Q: The target is the BrnA antitoxin of a type II toxin-antitoxin system from Aquamicrobium.

Target sequence: MRGKRFSVVLDPTNLWTVWDGEEETPAVFGDRVLCSLSESEACSACDVLNAIDERRRWRRPQPVSQEGLRMENVLDPEVIAKFKATGPGWQSRINEVLRAAKL

Starting nanobody: QLQLVESGGGLVQPGGSLRLSCEASGFTVSSRFMGWYRQAPGKQRELVAFISKRGKTYYADSVKGRFTISRDNAKNTVYLQMNSLRPEDTAIYYCATLVPVSPGSDELMLYWGKGTPVTVSS

Folding the sequences together gives this model.
Amino acid sequence: MRGKRFSVVLDPTNLWTVWDGEEETPAVFGDRVLCSLSESEACSACDVLNAIDERRRWRRPQPVSQEGLRMENVLDPEVIAKFKATGPGWQSRINEVLRAAKL
Amino acid sequence: QLQLVESGGGLVQPGGSLRLSCEASGFTVSSRFMGWYRQAPGKQRELVAFISKRGKTYYADSVKGRFTISRDNAKNTVYLQMNSLRPEDTAIYYCATLVPVSPGSDELMLYWGKGTPVTVSS
């Protein structure tokens, strides 16, 4: 079934590893591998990573994967240019501004 | 029957080198995650390095630049080349992979060989 990307794996030493089902490796967050964890640590990290993975899919709907349907095609070009000038991460900054707006 | 046999450990002076071998049977080393772990006396077993089925590698910070994981598909063997060895590298080294919890299960667990001891001492 379309399941979560991350799961937990017990090892013979009764420690836990967060498994990345897409990469087929132990999960890597930043430079760190999530292994040799307590069960509670592994489950918490797994839940957080799955939540982050789902939010990334929500923040980057189809426009990220295809050329024709992007945020820049929905907003005025001058608004898009203003945010693009702020450098990488400009799409998330649009979201933050809209979320904080009082309408 | 799945089996992992580590070898190549021994006594070496600080600054020396060793190459550990992990010969697999019952599966192909290129078809899945393969990892090296180590356990020093009185400490928890820790991940040292891994190689994914696609060939992506990882190294723990304590061994980066000194250790190299690789595999030889013709010999069905995974290697850990250990250079610039330090007394802190003294441990039993284990080869590991993931196996199903039970035949046909989608759930996985870590499986380890018997280990090969490495001692780094003057």
């Amino acid at each position: 079934m379309r399941g979560k990307r991350f799961s937990v794996v017990l090892d013979p030493t009764n420690l836990w590893t967060v498994w990345d089902g897409e990469e087929e490796t132990p999960a890597v967050f930043g430079d760190r591998v999530l292994c040799s964890l307590s069960e509670s640590e592994a489950c918490s990290a797994c839940d957080v990573l799955n939540a982050i993975d789902e939010r990334r899919r929500w923040r980057r709907p189809q426009p990220v994967s295809q050329e024709g349907l992007r945020m820049e095609n929905v907003l005025d070009p001058e608004v898009i240019a203003k945010f693009k000038a702020t450098g990488p991460g400009w799409q998330s900054r649009i979201n933050e501004v809209l979320r904080a707006a009082k309408l | 029957q799945l089996q992992l046999v580590e070898s190549g450990g021994g006594l070496v002076q600080p600054g020396g080198s060793l190459r550990l071998s992990c010969e697999a049977s019952g599966f192909t080393v290129s078809s899945r995650f393969m990892g090296w772990y180590r356990q020093a006396p009185g400490k928890q077993r820790e991940l040292v390095a891994f190689i994914s089925k696609r060939g992506k590698t990882y190294y723990a910070d304590s061994v980066k630049g000194r250790f190299t994981i690789s595999r030889d598909n013709a010999k069905n063997t995974v290697y850990l080349q250990m250079n610039s060895l330090r007394p802190e590298d003294t441990a039993i080294y284990y080869c590991a992979t993931l196996v199903p919890v039970s035949p046909g299960s989608d759930e996985l667990m870590l499986y380890w060989g018997k280990g090969t001891p490495v001692t780094v001492s003057s």

A: All structures and binding effects here are computed predictions, not measurements.

Q: Numbering each chain sequentially, does the binder's M109I variant retain less affinity than the starting design?

A: No, its predicted affinity is about the same. In CDR3, methionine and isoleucine alike only graze target Val9 and Leu10. The start remains the reference, the best design so far, on which each round builds.

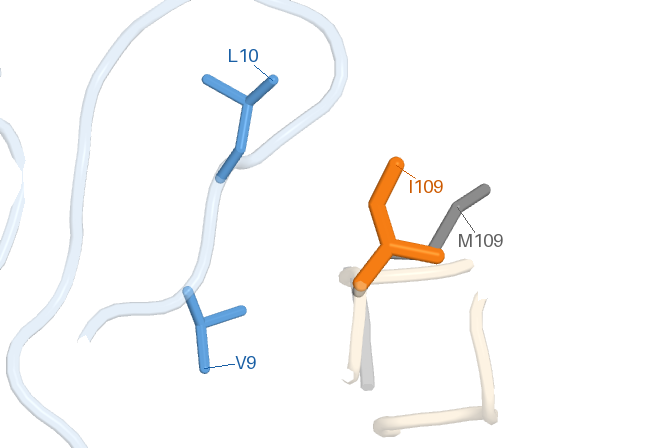
M109I is shown by target Val9 and Leu10, with the old side chain gray, the new one orange and target residues blue. Here and below, any dashes link polar atoms that lie close in one sampled model; a bond that most other predictions lack is treated as absent in the text.

Q: Would F50R compromise the binder's hold?

A: Yes, the modelled hold weakens. In CDR2, Phe50 rests against target Thr25, Pro26 and Val33. The variant cannot be placed reliably, but a charged arginine plausibly suits this largely nonpolar patch poorly.

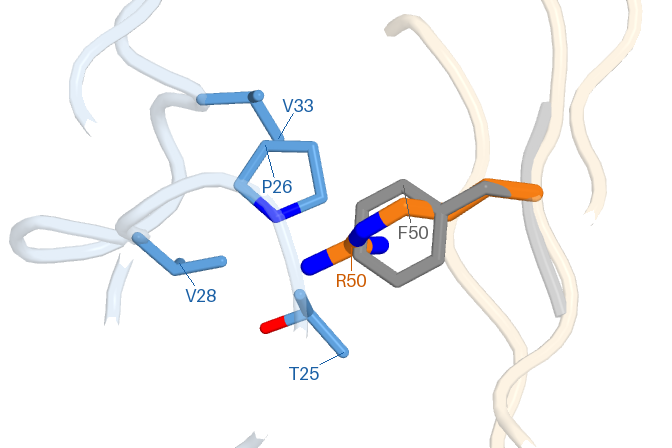
F50R is laid onto the earlier design's pose, beside target Thr25, Pro26, Val28 and Val33.

Q: Does S52D+Y58V improve recognition of the target?

A: No, predicted recognition worsens. In the reference, binder Ser52 brushes target Thr25 and binder Tyr58 lies against target Val33. The variant's placement is uncertain, and either the added charge or the lost ring could be responsible.

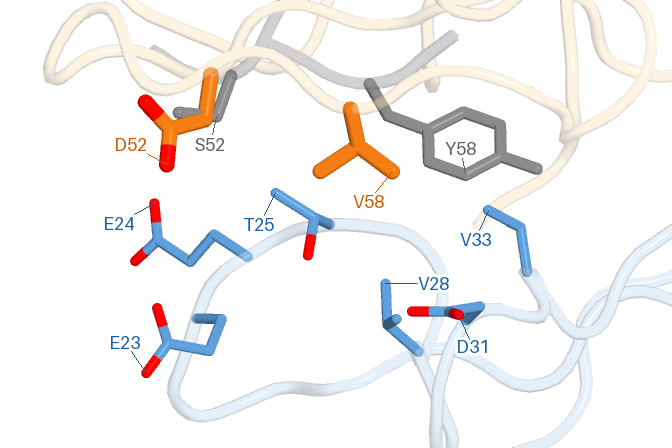
S52D+Y58V is shown with target Glu23, Glu24, Thr25, Val28, Asp31 and Val33.

Q: Does F33L+R54N retain less affinity than the reference?

A: Yes, it is predicted to retain less. Phe33, in CDR1, sits against target Trp19 and Pro26. Binder Arg54 hydrogen-bonds to the backbone of target Glu22 and Glu23 and forms a salt bridge with the latter. No dependable structure emerges, and the two effects cannot be separated.

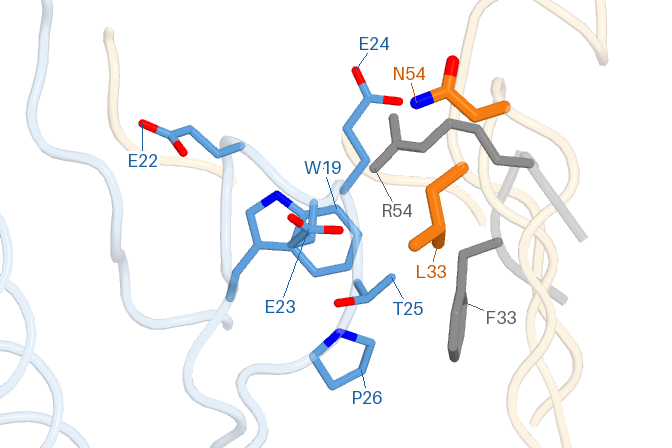
F33L+R54N is shown with target Trp19 and Glu22 through Pro26.

Q: Would S52T loosen the hold?

A: Yes, a looser hold is expected. Binder Ser52 only skims target Thr25, and the variant has no clear binding arrangement, so the contacts do not explain the cost of an extra methyl group.

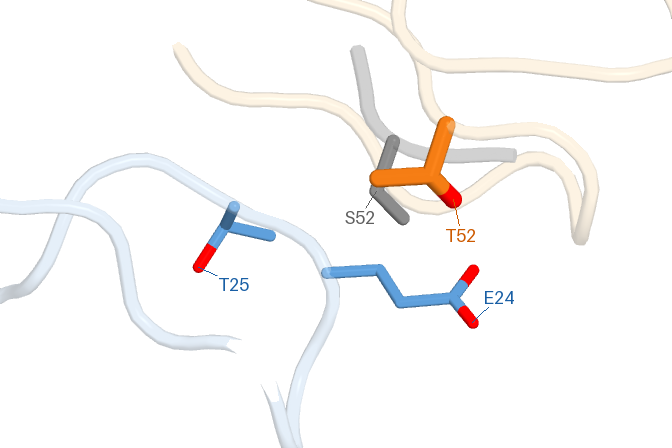
S52T is shown beside target Glu24 and Thr25.

Q: Does F33Y+Y58F confer better recognition?

A: No, computed recognition is essentially unaffected. Binder Tyr33 still meets target Trp19 and Pro26, and binder Phe58 still meets target Val33. Despite some contact shifts elsewhere, keeping both rings seems to preserve the fit. Neither substitution is kept.

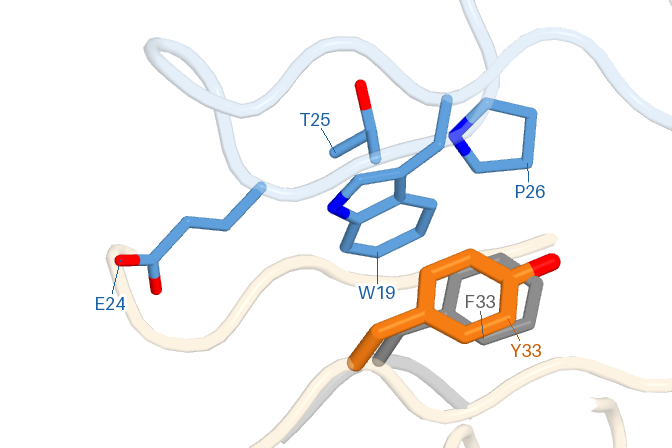
F33Y is shown with target Trp19, Glu24, Thr25 and Pro26.

Q: Does L108K retain less affinity than the reference?

A: No, it holds more in the prediction and becomes the reference. This CDR3 leucine lightly touches target Val9 and Trp19, and lysine brushes only Val9. Binder Leu110 gains a backbone-to-backbone hydrogen bond with target Leu10, while binder Phe50 shifts from target Val33 to Val28. Positive charge may suit this acidic site, though the lysine shows no salt bridge.

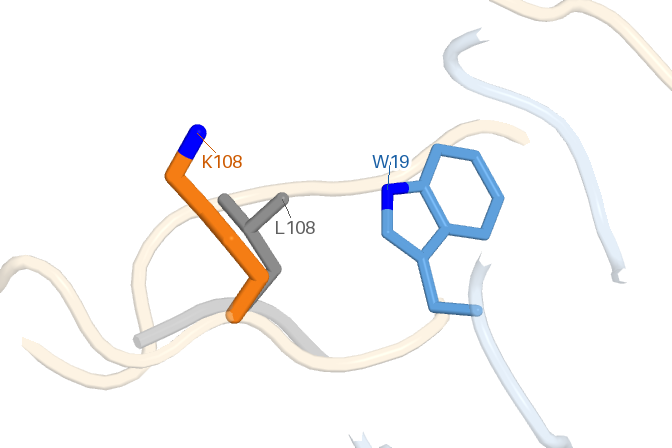
L108K is shown near target Trp19.

Q: Would L110H compromise the hold?

A: Yes, severely, according to the model. Histidine keeps this CDR3 position's contact with target Asp11, but the backbone bond to target Leu10 disappears, and binder Trp112 loses its packing against target Asp11 and Thr13. Leucine may help seat this whole stretch.

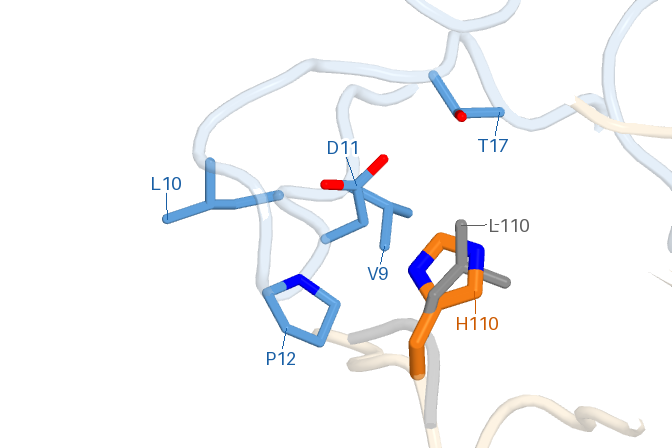
L110H is shown with target Val9, Leu10, Asp11, Pro12 and Thr17.

Q: Does K108E+M109E improve recognition?

A: No, predicted recognition is far worse. Both binder positions originally graze target Val9, and the variant has no trustworthy placement. Two new carboxylates may be repelled by an acidic surface that includes target Asp11.

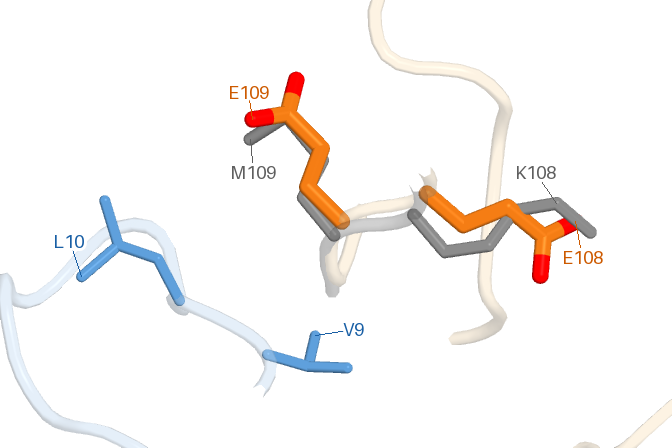
K108E+M109E is shown beside target Val9 and Leu10.

Q: Does F33S retain less affinity?

A: Yes, far less is predicted. The complex is too uncertain to read, but small, polar serine presumably cannot replace a ring lying against target Trp19 and Pro26.

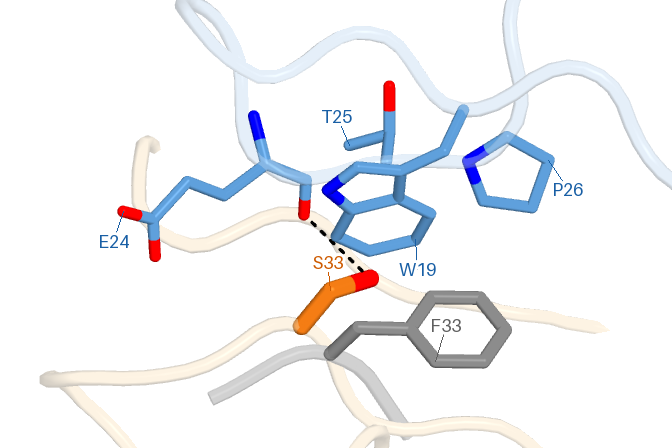
F33S is shown with target Trp19, Glu24, Thr25 and Pro26.

Q: Would Y58K weaken the hold?

A: Yes, the computed hold weakens greatly. Lysine leans on target Val28, whereas tyrosine covers Val33, and binder Leu110 loses its backbone bond to target Leu10. These valines probably favor a broad ring over a flexible, charged chain.

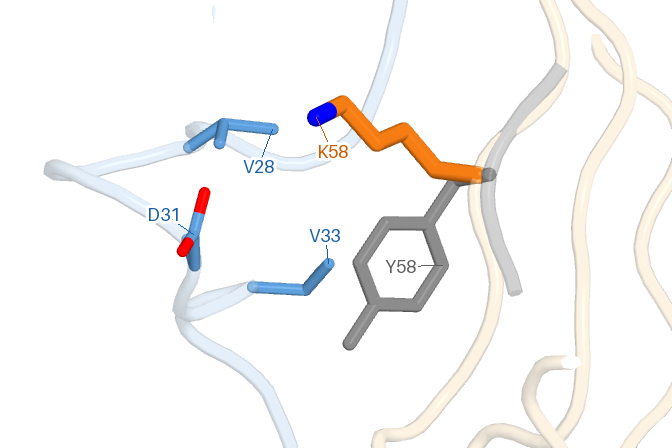
Y58K is shown with target Val28, Asp31 and Val33.

Q: Does Y58W+V99L confer improved recognition?

A: Yes, predicted recognition improves, and both substitutions join L108K in the reference. Binder Trp58 spans target Val28 as well as Val33, and binder Met109 now settles against target Leu10 and Asp11. Position 99, in CDR3, makes no lasting target contact with either side chain. The larger ring is the more visible explanation, but this round does not isolate it.

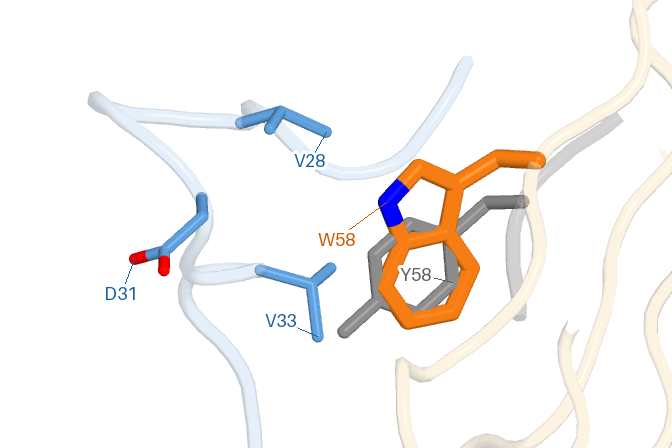
Y58W is shown with target Val28, Asp31 and Val33.

Q: Does L98V retain less affinity than the reference?

A: No, expected affinity is about the same, so the reference stands. At this CDR3 position, valine reaches target Val9 and Trp19 just as leucine does.

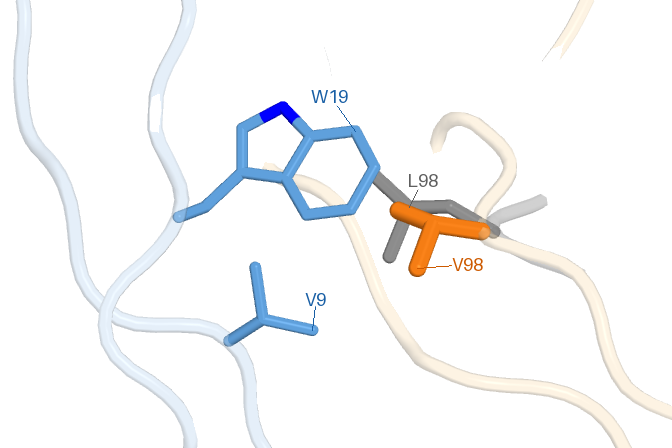
L98V is shown beside target Val9 and Trp19.

Q: Would F33V compromise the hold?

A: Yes, a large loss is predicted. Binder Phe33 covers target Trp19, Thr25 and Pro26, while the variant finds no convincing pose. Valine is nonpolar too, which suggests that the ring's size and flat shape matter.

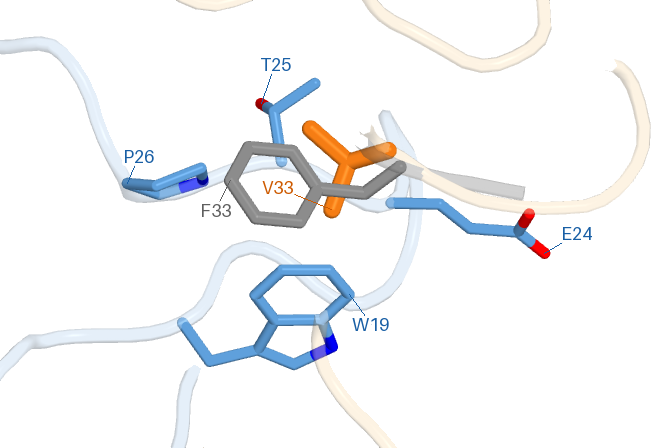
F33V is shown with target Trp19, Glu24, Thr25 and Pro26.

Q: Does K108R improve recognition?

A: No, modelled recognition is about level, and lysine stays. Arginine only skims target Val9 and Trp19 and keeps the positive charge, which may matter more here than shape.

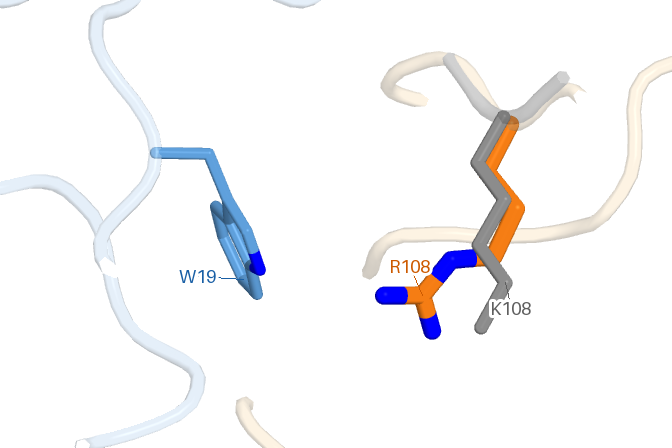
K108R is shown near target Trp19.

Q: Does L98Y retain less affinity?

A: No, it is predicted to hold more and becomes the reference. Tyrosine keeps the packing against target Val9 and Trp19 and adds hydrogen bonds to target Asp11 and Thr17. A ring tipped with a hydroxyl seems to serve both the nonpolar and polar parts of this patch, as leucine and valine cannot. Binder Trp58 also gains a hydrogen bond to the backbone of target Asp31, though some contacts go, including that of binder Phe33 with target Trp19.

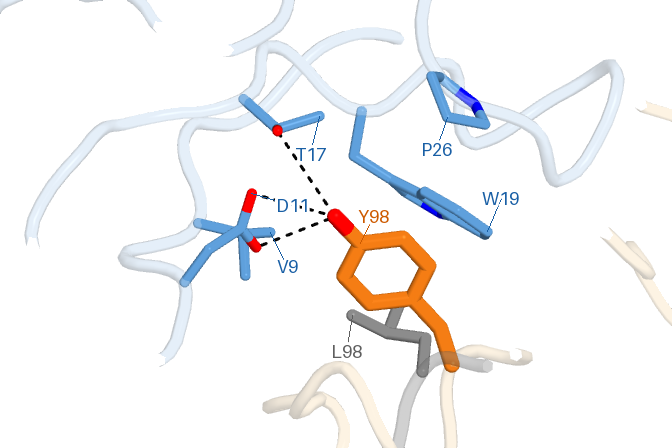
L98Y is shown with target Val9, Asp11, Thr17, Trp19 and Pro26.

Q: Would F50P+R54K loosen the hold?

A: Yes, the predicted hold is far weaker. Binder Phe50 meets target Thr25 and Val28, whereas proline meets only Val33. Binder Lys54 makes no stable contact, giving up arginine's bond to the backbone of target Glu22. Proline may also distort its strand, but either substitution could drive the loss.

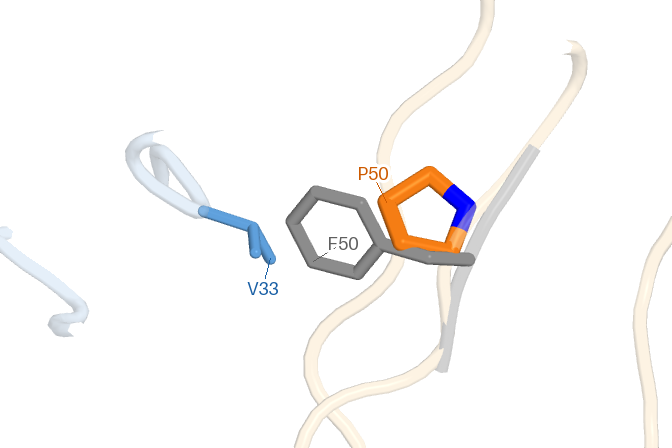
F50P is shown by target Val33, with the old binder laid onto the new pose.

Q: Which design ranks best overall?

A: The one carrying Y58W+L98Y+V99L+L108K. It is predicted to bind far better than the start, and its interface is modelled with confidence.

Final sequence: QLQLVESGGGLVQPGGSLRLSCEASGFTVSSRFMGWYRQAPGKQRELVAFISKRGKTWYADSVKGRFTISRDNAKNTVYLQMNSLRPEDTAIYYCATYLPVSPGSDEKMLYWGKGTPVTVSS

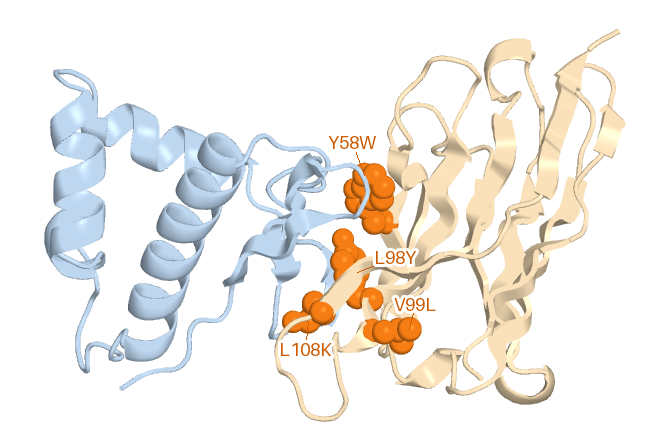
The whole final complex is shown with the target pale blue, the binder pale orange and side chains that differ from the start as orange spheres.

Q: What does this target want from a binder?

A: The predictions favor an aromatic core. That means phenylalanine or perhaps tyrosine at binder position 33 against target Thr25 and Pro26, phenylalanine at 50 against target Thr25 and Val28, and a broad ring at 58 over target Val28 and Val33, though tryptophan's gain is seen only alongside V99L. At binder position 98, they favor tyrosine, which combines packing with hydrogen bonds.

Around that core, they favor positive side chains on the binder: Lys53 pairing with target Glu24, Arg54 reaching the backbone of target Glu22, and lysine or arginine at 108. Binder Leu110 and framework Trp112 cover target Asp11 through Thr13, while framework Leu47 covers target Val33 and Cys35.

In the binder, the predictions disfavor small side chains at 33, arginine at 50, threonine at 52, lysine at 58 and histidine at 110. Proline at 50 and acidic residues at 52, 108 and 109 also look risky, though they appear only in paired substitutions.